The target is an SsgA family sporulation/cell division regulator from Streptomyces.

Target sequence: MLPALNGTAGQQQLTTPQCSERNSLAARQQTPRLAAQARLWTTAADGVRVQHADMPMLIHHAGREALMHPMRTRFIYRTYDPYAVEARFRAEESDETVWTFARELLRDGLERSAGQGDVSLRPDTAASGEKRLFIRLTSPEGTALLSAADIDVRLFVEATGTLVEYGAEHTHLAPALNALETAIGELTRPGTRE

Starting antibody Fv, numbered sequentially along each chain: VH: EVQLVESGGGLVQPGGSLRLSCAASGFKIKYYDIHWVRQAPGKGLEWVAGIDLDYDETYYADSVKGRFTISADTSKNTAYLQMNSLRAEDTAVYYCARGIDYWHPDFAYWGQGTLVTVSS VL: DIQMTQSPSSLSASVGDRVTITCRASQFVNNYSLAWYQQKPGKAPKLLIYGASNLQSGVPSRFSGSGSGTDFTLTISSLQPEDFATYYCQQDYSPTATFGQGTKVEIK

All structures and effects on binding described here are computed, and none has been measured.

## Design 1: VH Y55D + VL Y32F

VH Y55D + VL Y32F is predicted to impair binding severely relative to the starting antibody, which remains the template. In the template, VH Y55 in CDR-H2 rests against target R74, I76 and R88. VL Y32 in CDR-L1 lies against target Q37 and hydrogen-bonds through its backbone to R39. An aspartate near arginines looks plausible, but it sacrifices the ring's broad surface. The variant has no reliable pose, and the two mutations cannot be judged separately.

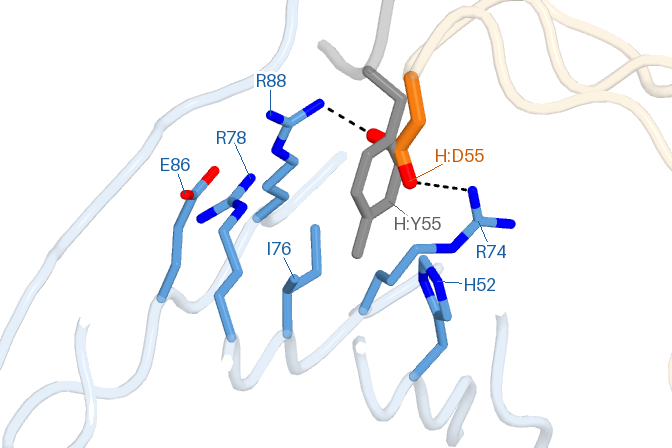
VH Y55D near target R74, I76 and R88, with the old side chain gray, the new one orange and target residues blue. These views use one predicted model apiece and draw its polar contacts as dashes; a bond that most other predictions lack is treated as absent in the text.

## Design 2: VH D54S

With VH D54S, computed binding goes up. The CDR-H2 aspartate forms a salt bridge with target R90 but also sits close to the acidic target E96. Serine keeps contact with R90 and hydrogen-bonds to it without carrying a charge. Relief of repulsion probably outweighs the lost salt bridge and the lost contact between VH Y55 and target I76. This design becomes the template.

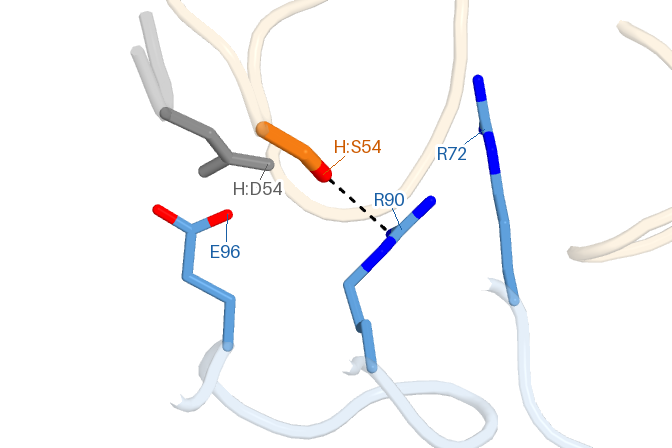
VH D54S with target R72, R90 and E96.

## Design 3: VL Y32R

VL Y32R ranks far lower than the template. Tyrosine lies along target loop residues A36 and Q37, with its backbone bonded to R39. Arginine hydrogen-bonds to the Q37 backbone but brings a positive charge close to R39. The backbone bond to R39 disappears, as does the bond from VL N30 to target A36. Repulsion and a disturbed CDR-L1 fit are likely causes.

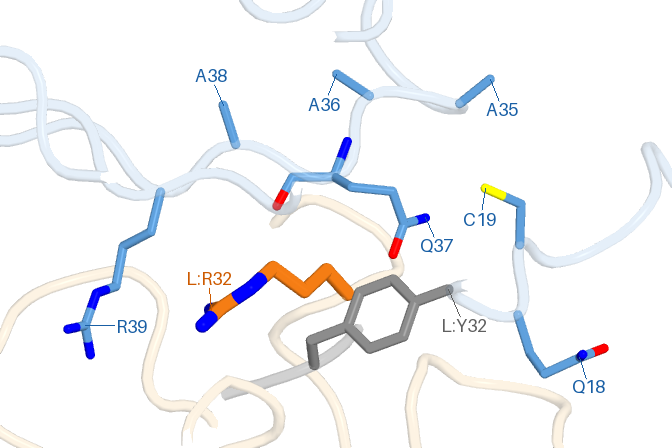
VL Y32R beside target A36, Q37 and R39.

## Design 4: VH Y102F

Predicted binding is essentially unchanged by VH Y102F. This CDR-H3 tyrosine hydrogen-bonds to the backbone of target P70 and touches P70, M71 and E92. Phenylalanine lacks the hydroxyl and settles against target M71, R72, R90, A91 and E92. The new packing may offset the missing bond, suggesting that the hydroxyl is dispensable. The template keeps tyrosine.

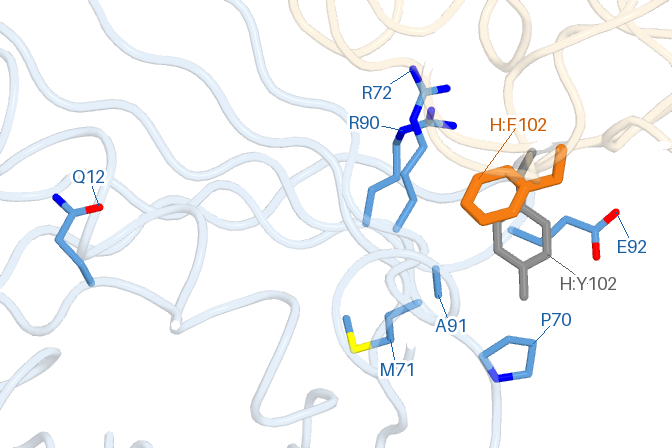
VH Y102F among target P70, M71, R72, R90 and E92.

## Design 5: VH P105H

VH P105H comes out behind in the prediction. The CDR-H3 proline rests against target R39, and histidine keeps that contact while adding a hydrogen bond. The contacts therefore do not explain the decline. One possibility is that proline's rigid backbone helps to shape the loop, so an added bond need not mean a better design.

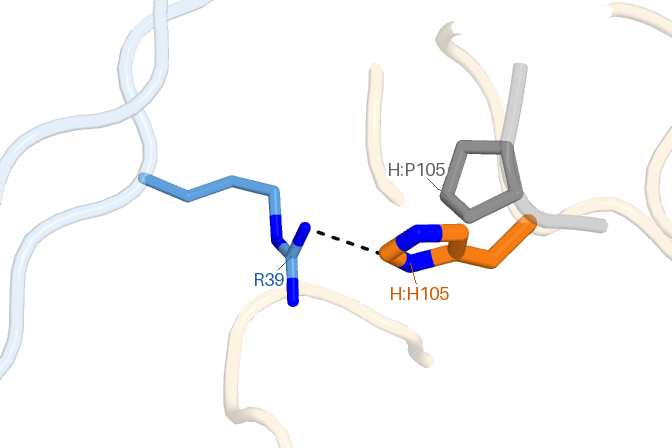
VH P105H next to target R39.

## Design 6: VH Y102M

Computed binding goes down with VH Y102M. Methionine touches target E92 and E93, giving up tyrosine's hold on P70 and M71. Since phenylalanine is tolerated here, a flat ring seems to suit this surface better than a flexible hydrophobic chain.

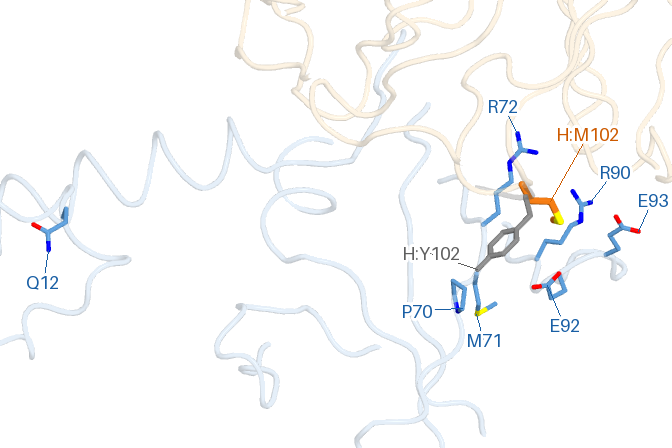
VH Y102M with target P70, M71, E92 and E93.

## Design 7: VH Y102L + VL Y93W

For VH Y102L + VL Y93W, predicted binding is greatly reduced. Leucine replaces the ring beside target P70, M71 and E92, while tryptophan enlarges the CDR-L3 ring that leans on target R39. No dependable pose emerges. Lost packing at the first site, crowding at the second, or both could be responsible.

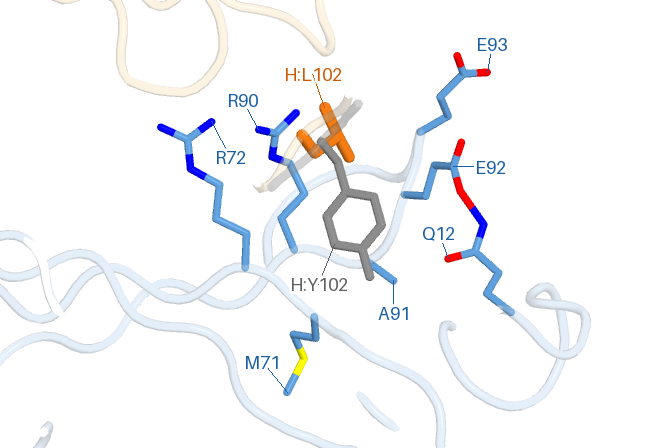
VH Y102L, laid onto the template's pose, near target M71, R72 and E92.

## Design 8: VH D33W

VH D33W is predicted to impair binding greatly. The CDR-H1 aspartate pairs with target R72 in a salt bridge. Tryptophan removes the charge and adds considerable bulk, and the model cannot place the variant with confidence. This position probably needs a compact acid, although the effects of charge and size are not separated.

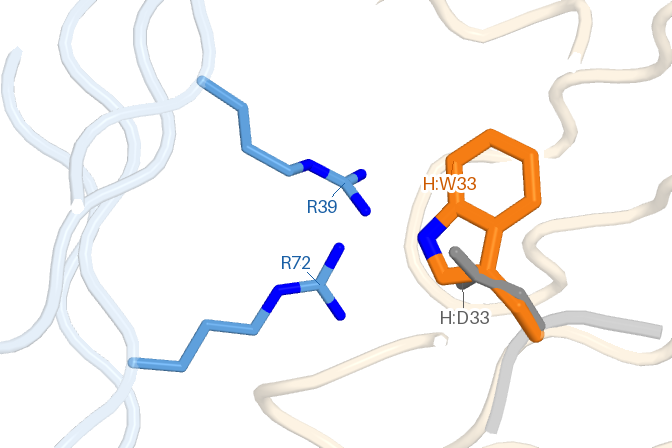
VH D33W with target R39 and R72.

## Design 9: VH Y102S + VL Y93G

VH Y102S + VL Y93G falls far behind the template in the prediction. Serine is much shorter than the tyrosine that reaches target P70, and glycine leaves no side chain to lie against target R39. The pose is uncertain. Removing aromatic surface from both CDR3 loops is a plausible cause, but the share of each mutation is unknown.

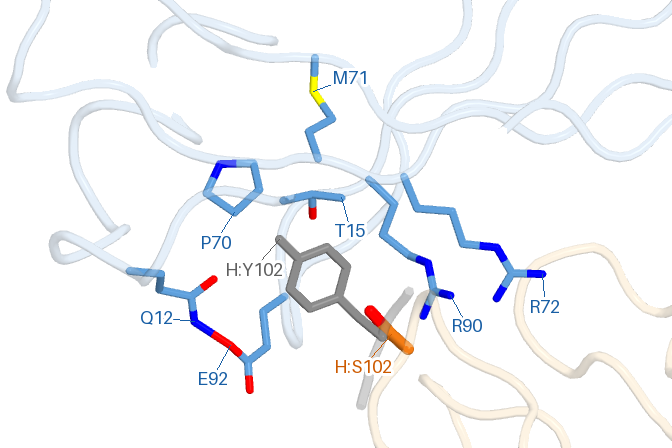
VH Y102S, laid onto the template's pose, near target P70, M71 and E92.

## Design 10: VH Y31S

VH Y31S ranks about level with the template. The CDR-H1 tyrosine touches target E93 and S94, and its backbone hydrogen-bonds to R90. Serine instead bonds to the E93 backbone. The pose shifts, separating VH Y32 from target E93 and VH W103 from target R72. With so much rearranged at no net cost, the ring at VH 31 appears replaceable. The template stays as it is.

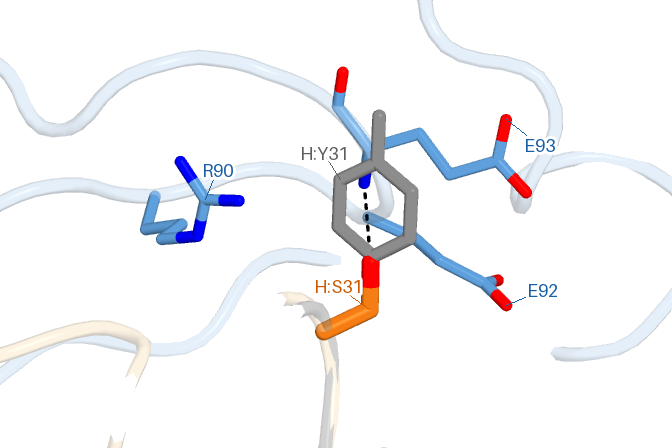
VH Y31S, with the old binder laid onto the new pose, beside target R90, E92 and E93.

## Design 11: VH Y55F + VL S94T

Predicted binding is improved by VH Y55F + VL S94T. Where tyrosine touches target R74 and R88, phenylalanine also reaches R72, R90 and E96, and its backbone bonds to R88. Arginines offer flat guanidinium groups and aliphatic stems, both good partners for a ring. In CDR-L3, serine has no lasting target contact, and threonine only grazes target W41.

Elsewhere, VH Y59 gains a hydrogen bond to target R74 as VH E57 loses its salt bridge there. VL N30 bonds to the target Q37 backbone, and VH Y32 leaves target E93. The contacts point toward VH F55, but neither mutation is tested alone. Both enter the template.

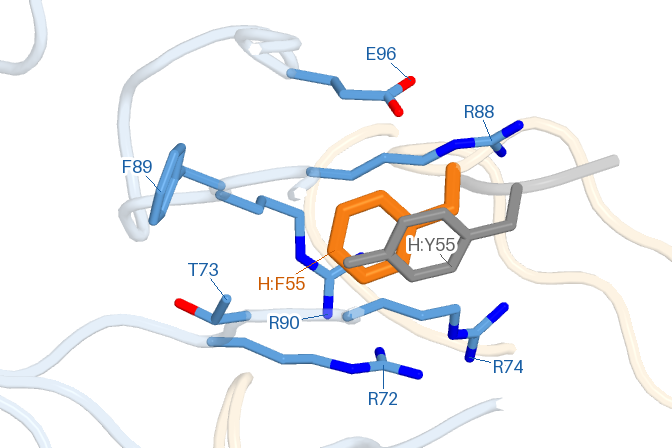
VH Y55F among target R72, R74, R88, R90 and E96.

## Design 12: VH Y59N

VH Y59N ranks lower than the new template. The CDR-H2 tyrosine hydrogen-bonds to target R74, whereas the shorter asparagine makes no sustained contact. VH E57 regains its salt bridge to R74, but VH F55 loses touch with target R90 and E96. Tyrosine's reach may help keep the whole loop seated.

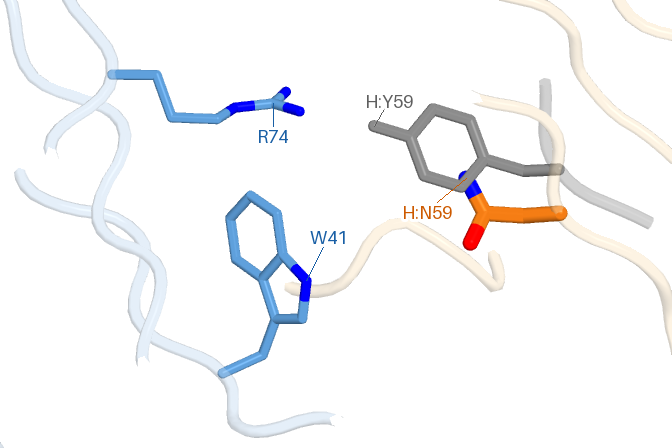
VH Y59N with target W41 and R74.

## Design 13: VL Y93E

Computed binding goes down sharply with VL Y93E. Glutamate replaces the ring lying against target R39, and no trustworthy pose results. Although an acid can pair with arginine, neighboring VL D92 already does so in the template. The position probably calls for packing surface more than additional charge.

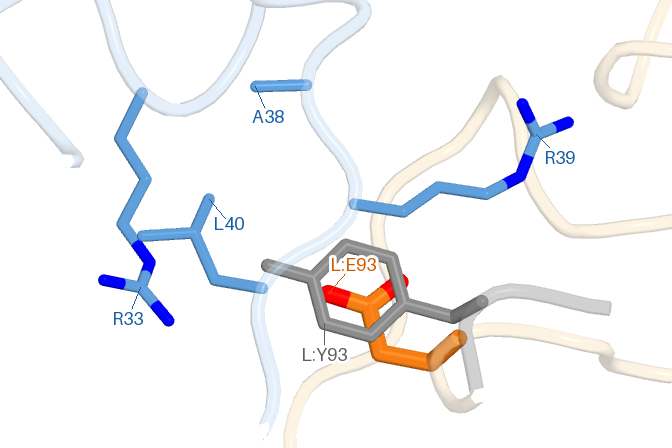
VL Y93E, laid onto the template's pose, near target A38, R39 and L40.

## Design 14: VH W103F

VH W103F leaves predicted binding about the same. Like the CDR-H3 tryptophan, phenylalanine covers target D54, M55, P56 and R72, and it adds a backbone hydrogen bond to R39. Contacts around target R90 rearrange, and VH D52 approaches the like charge of target D54. A smaller ring seems sufficient, but with no clear gain, the template retains tryptophan.

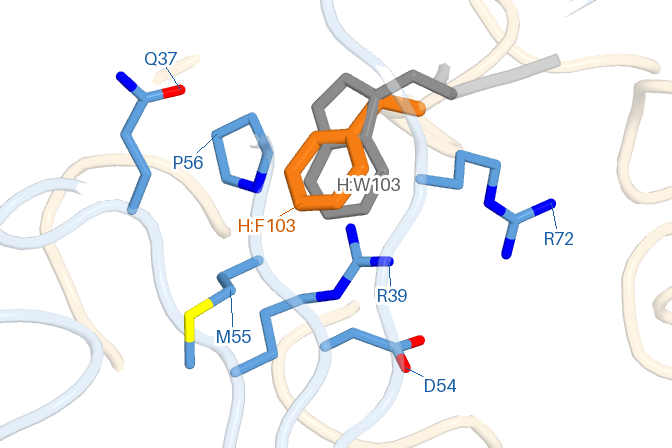
VH W103F against target D54, M55, P56 and R72.

## Design 15: VH Y31I

VH Y31I comes out ahead in the prediction. Isoleucine rests on target E92, replacing tyrosine's contacts with E93 and S94 and its backbone bond to R90. VH S54 now bonds to R90 through its backbone instead of its side chain, and VH F55 reaches target T73. Similar adjustments bring no gain in design 14, so they are unlikely to be the whole explanation. A branched hydrocarbon may fit the aliphatic part of E92 better than tyrosine or serine does. The mutation joins the template.

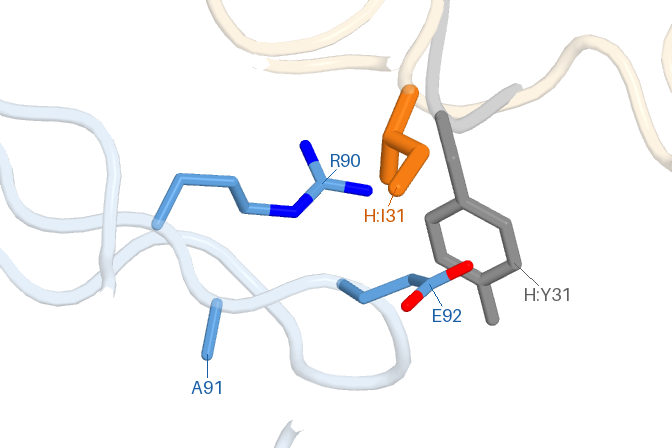
VH Y31I, with the old binder laid onto the new pose, beside target R90, A91 and E92.

## Design 16: VH W103L

VH W103L is predicted to impair binding and is not adopted. Tryptophan lies against target P56 and R72, while leucine touches only P70. The salt bridge from VH E57 to target R88 also disappears, along with hydrogen bonds from VL Y32 and S33 to target R39. Given that phenylalanine is tolerated, an aromatic ring here may steady contacts across both chains.

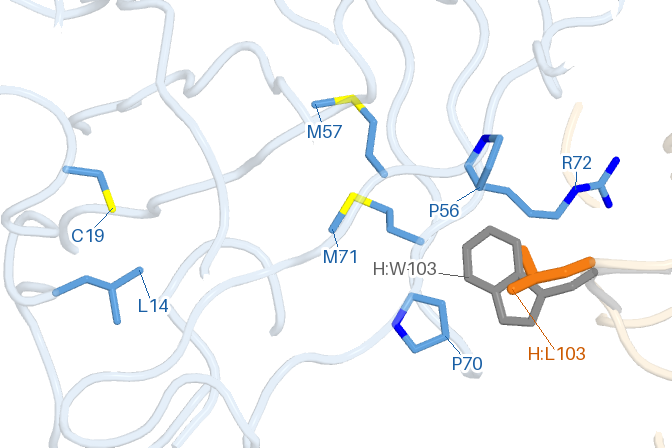
VH W103L with target P56, P70 and R72.

## The resulting antibody

The best design overall is design 15, carrying VH Y31I + D54S + Y55F and VL S94T. It ranks far higher than the starting antibody in predicted binding, and its modelled interface is of moderate confidence.

Final sequence: VH: EVQLVESGGGLVQPGGSLRLSCAASGFKIKIYDIHWVRQAPGKGLEWVAGIDLSFDETYYADSVKGRFTISADTSKNTAYLQMNSLRAEDTAVYYCARGIDYWHPDFAYWGQGTLVTVSS VL: DIQMTQSPSSLSASVGDRVTITCRASQFVNNYSLAWYQQKPGKAPKLLIYGASNLQSGVPSRFSGSGSGTDFTLTISSLQPEDFATYYCQQDYTPTATFGQGTKVEIK

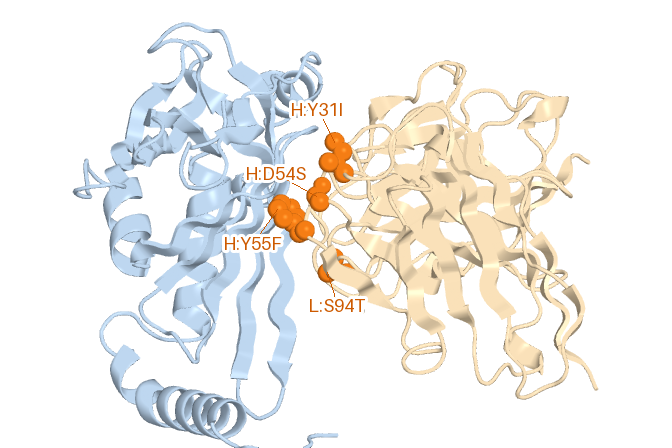
The whole final complex, with the target pale blue, the binder pale orange and side chains that differ from the start as orange spheres.

## What this target wants

The predictions favor a mixture of acids and rings against the target's arginine-rich strands. VH D33 and D52 pair with target R72, VH D52 also with R74, and VH E57 with R88. VH F55 lies among these arginines, and VH Y59 supplies the reach to bond with R74. A small neutral polar residue is favored at VH 54, near target E96, and isoleucine at VH 31, against target E92. Aromatic side chains fare best at VH 102 and 103, near target R72 and P56.

Target R39 is the other anchor. It meets VL D92 through a salt bridge, VL S33 and the VL Y32 backbone through hydrogen bonds, and VL Y93 and VH P105 through packing. Nearby, VL F28, N30, N31 and Y32 follow the target from R33 to A38, and VL P95 rests on target W41.

The predictions disfavor a positive charge at VL 32, a bulky replacement for VH D33, a shorter side chain at VH 59, histidine in place of VH P105, and loss of the rings at VH 102, VH 103 or VL 93. Even on this basic surface, an acid appears useful only where it has a partner and displaces no important packing.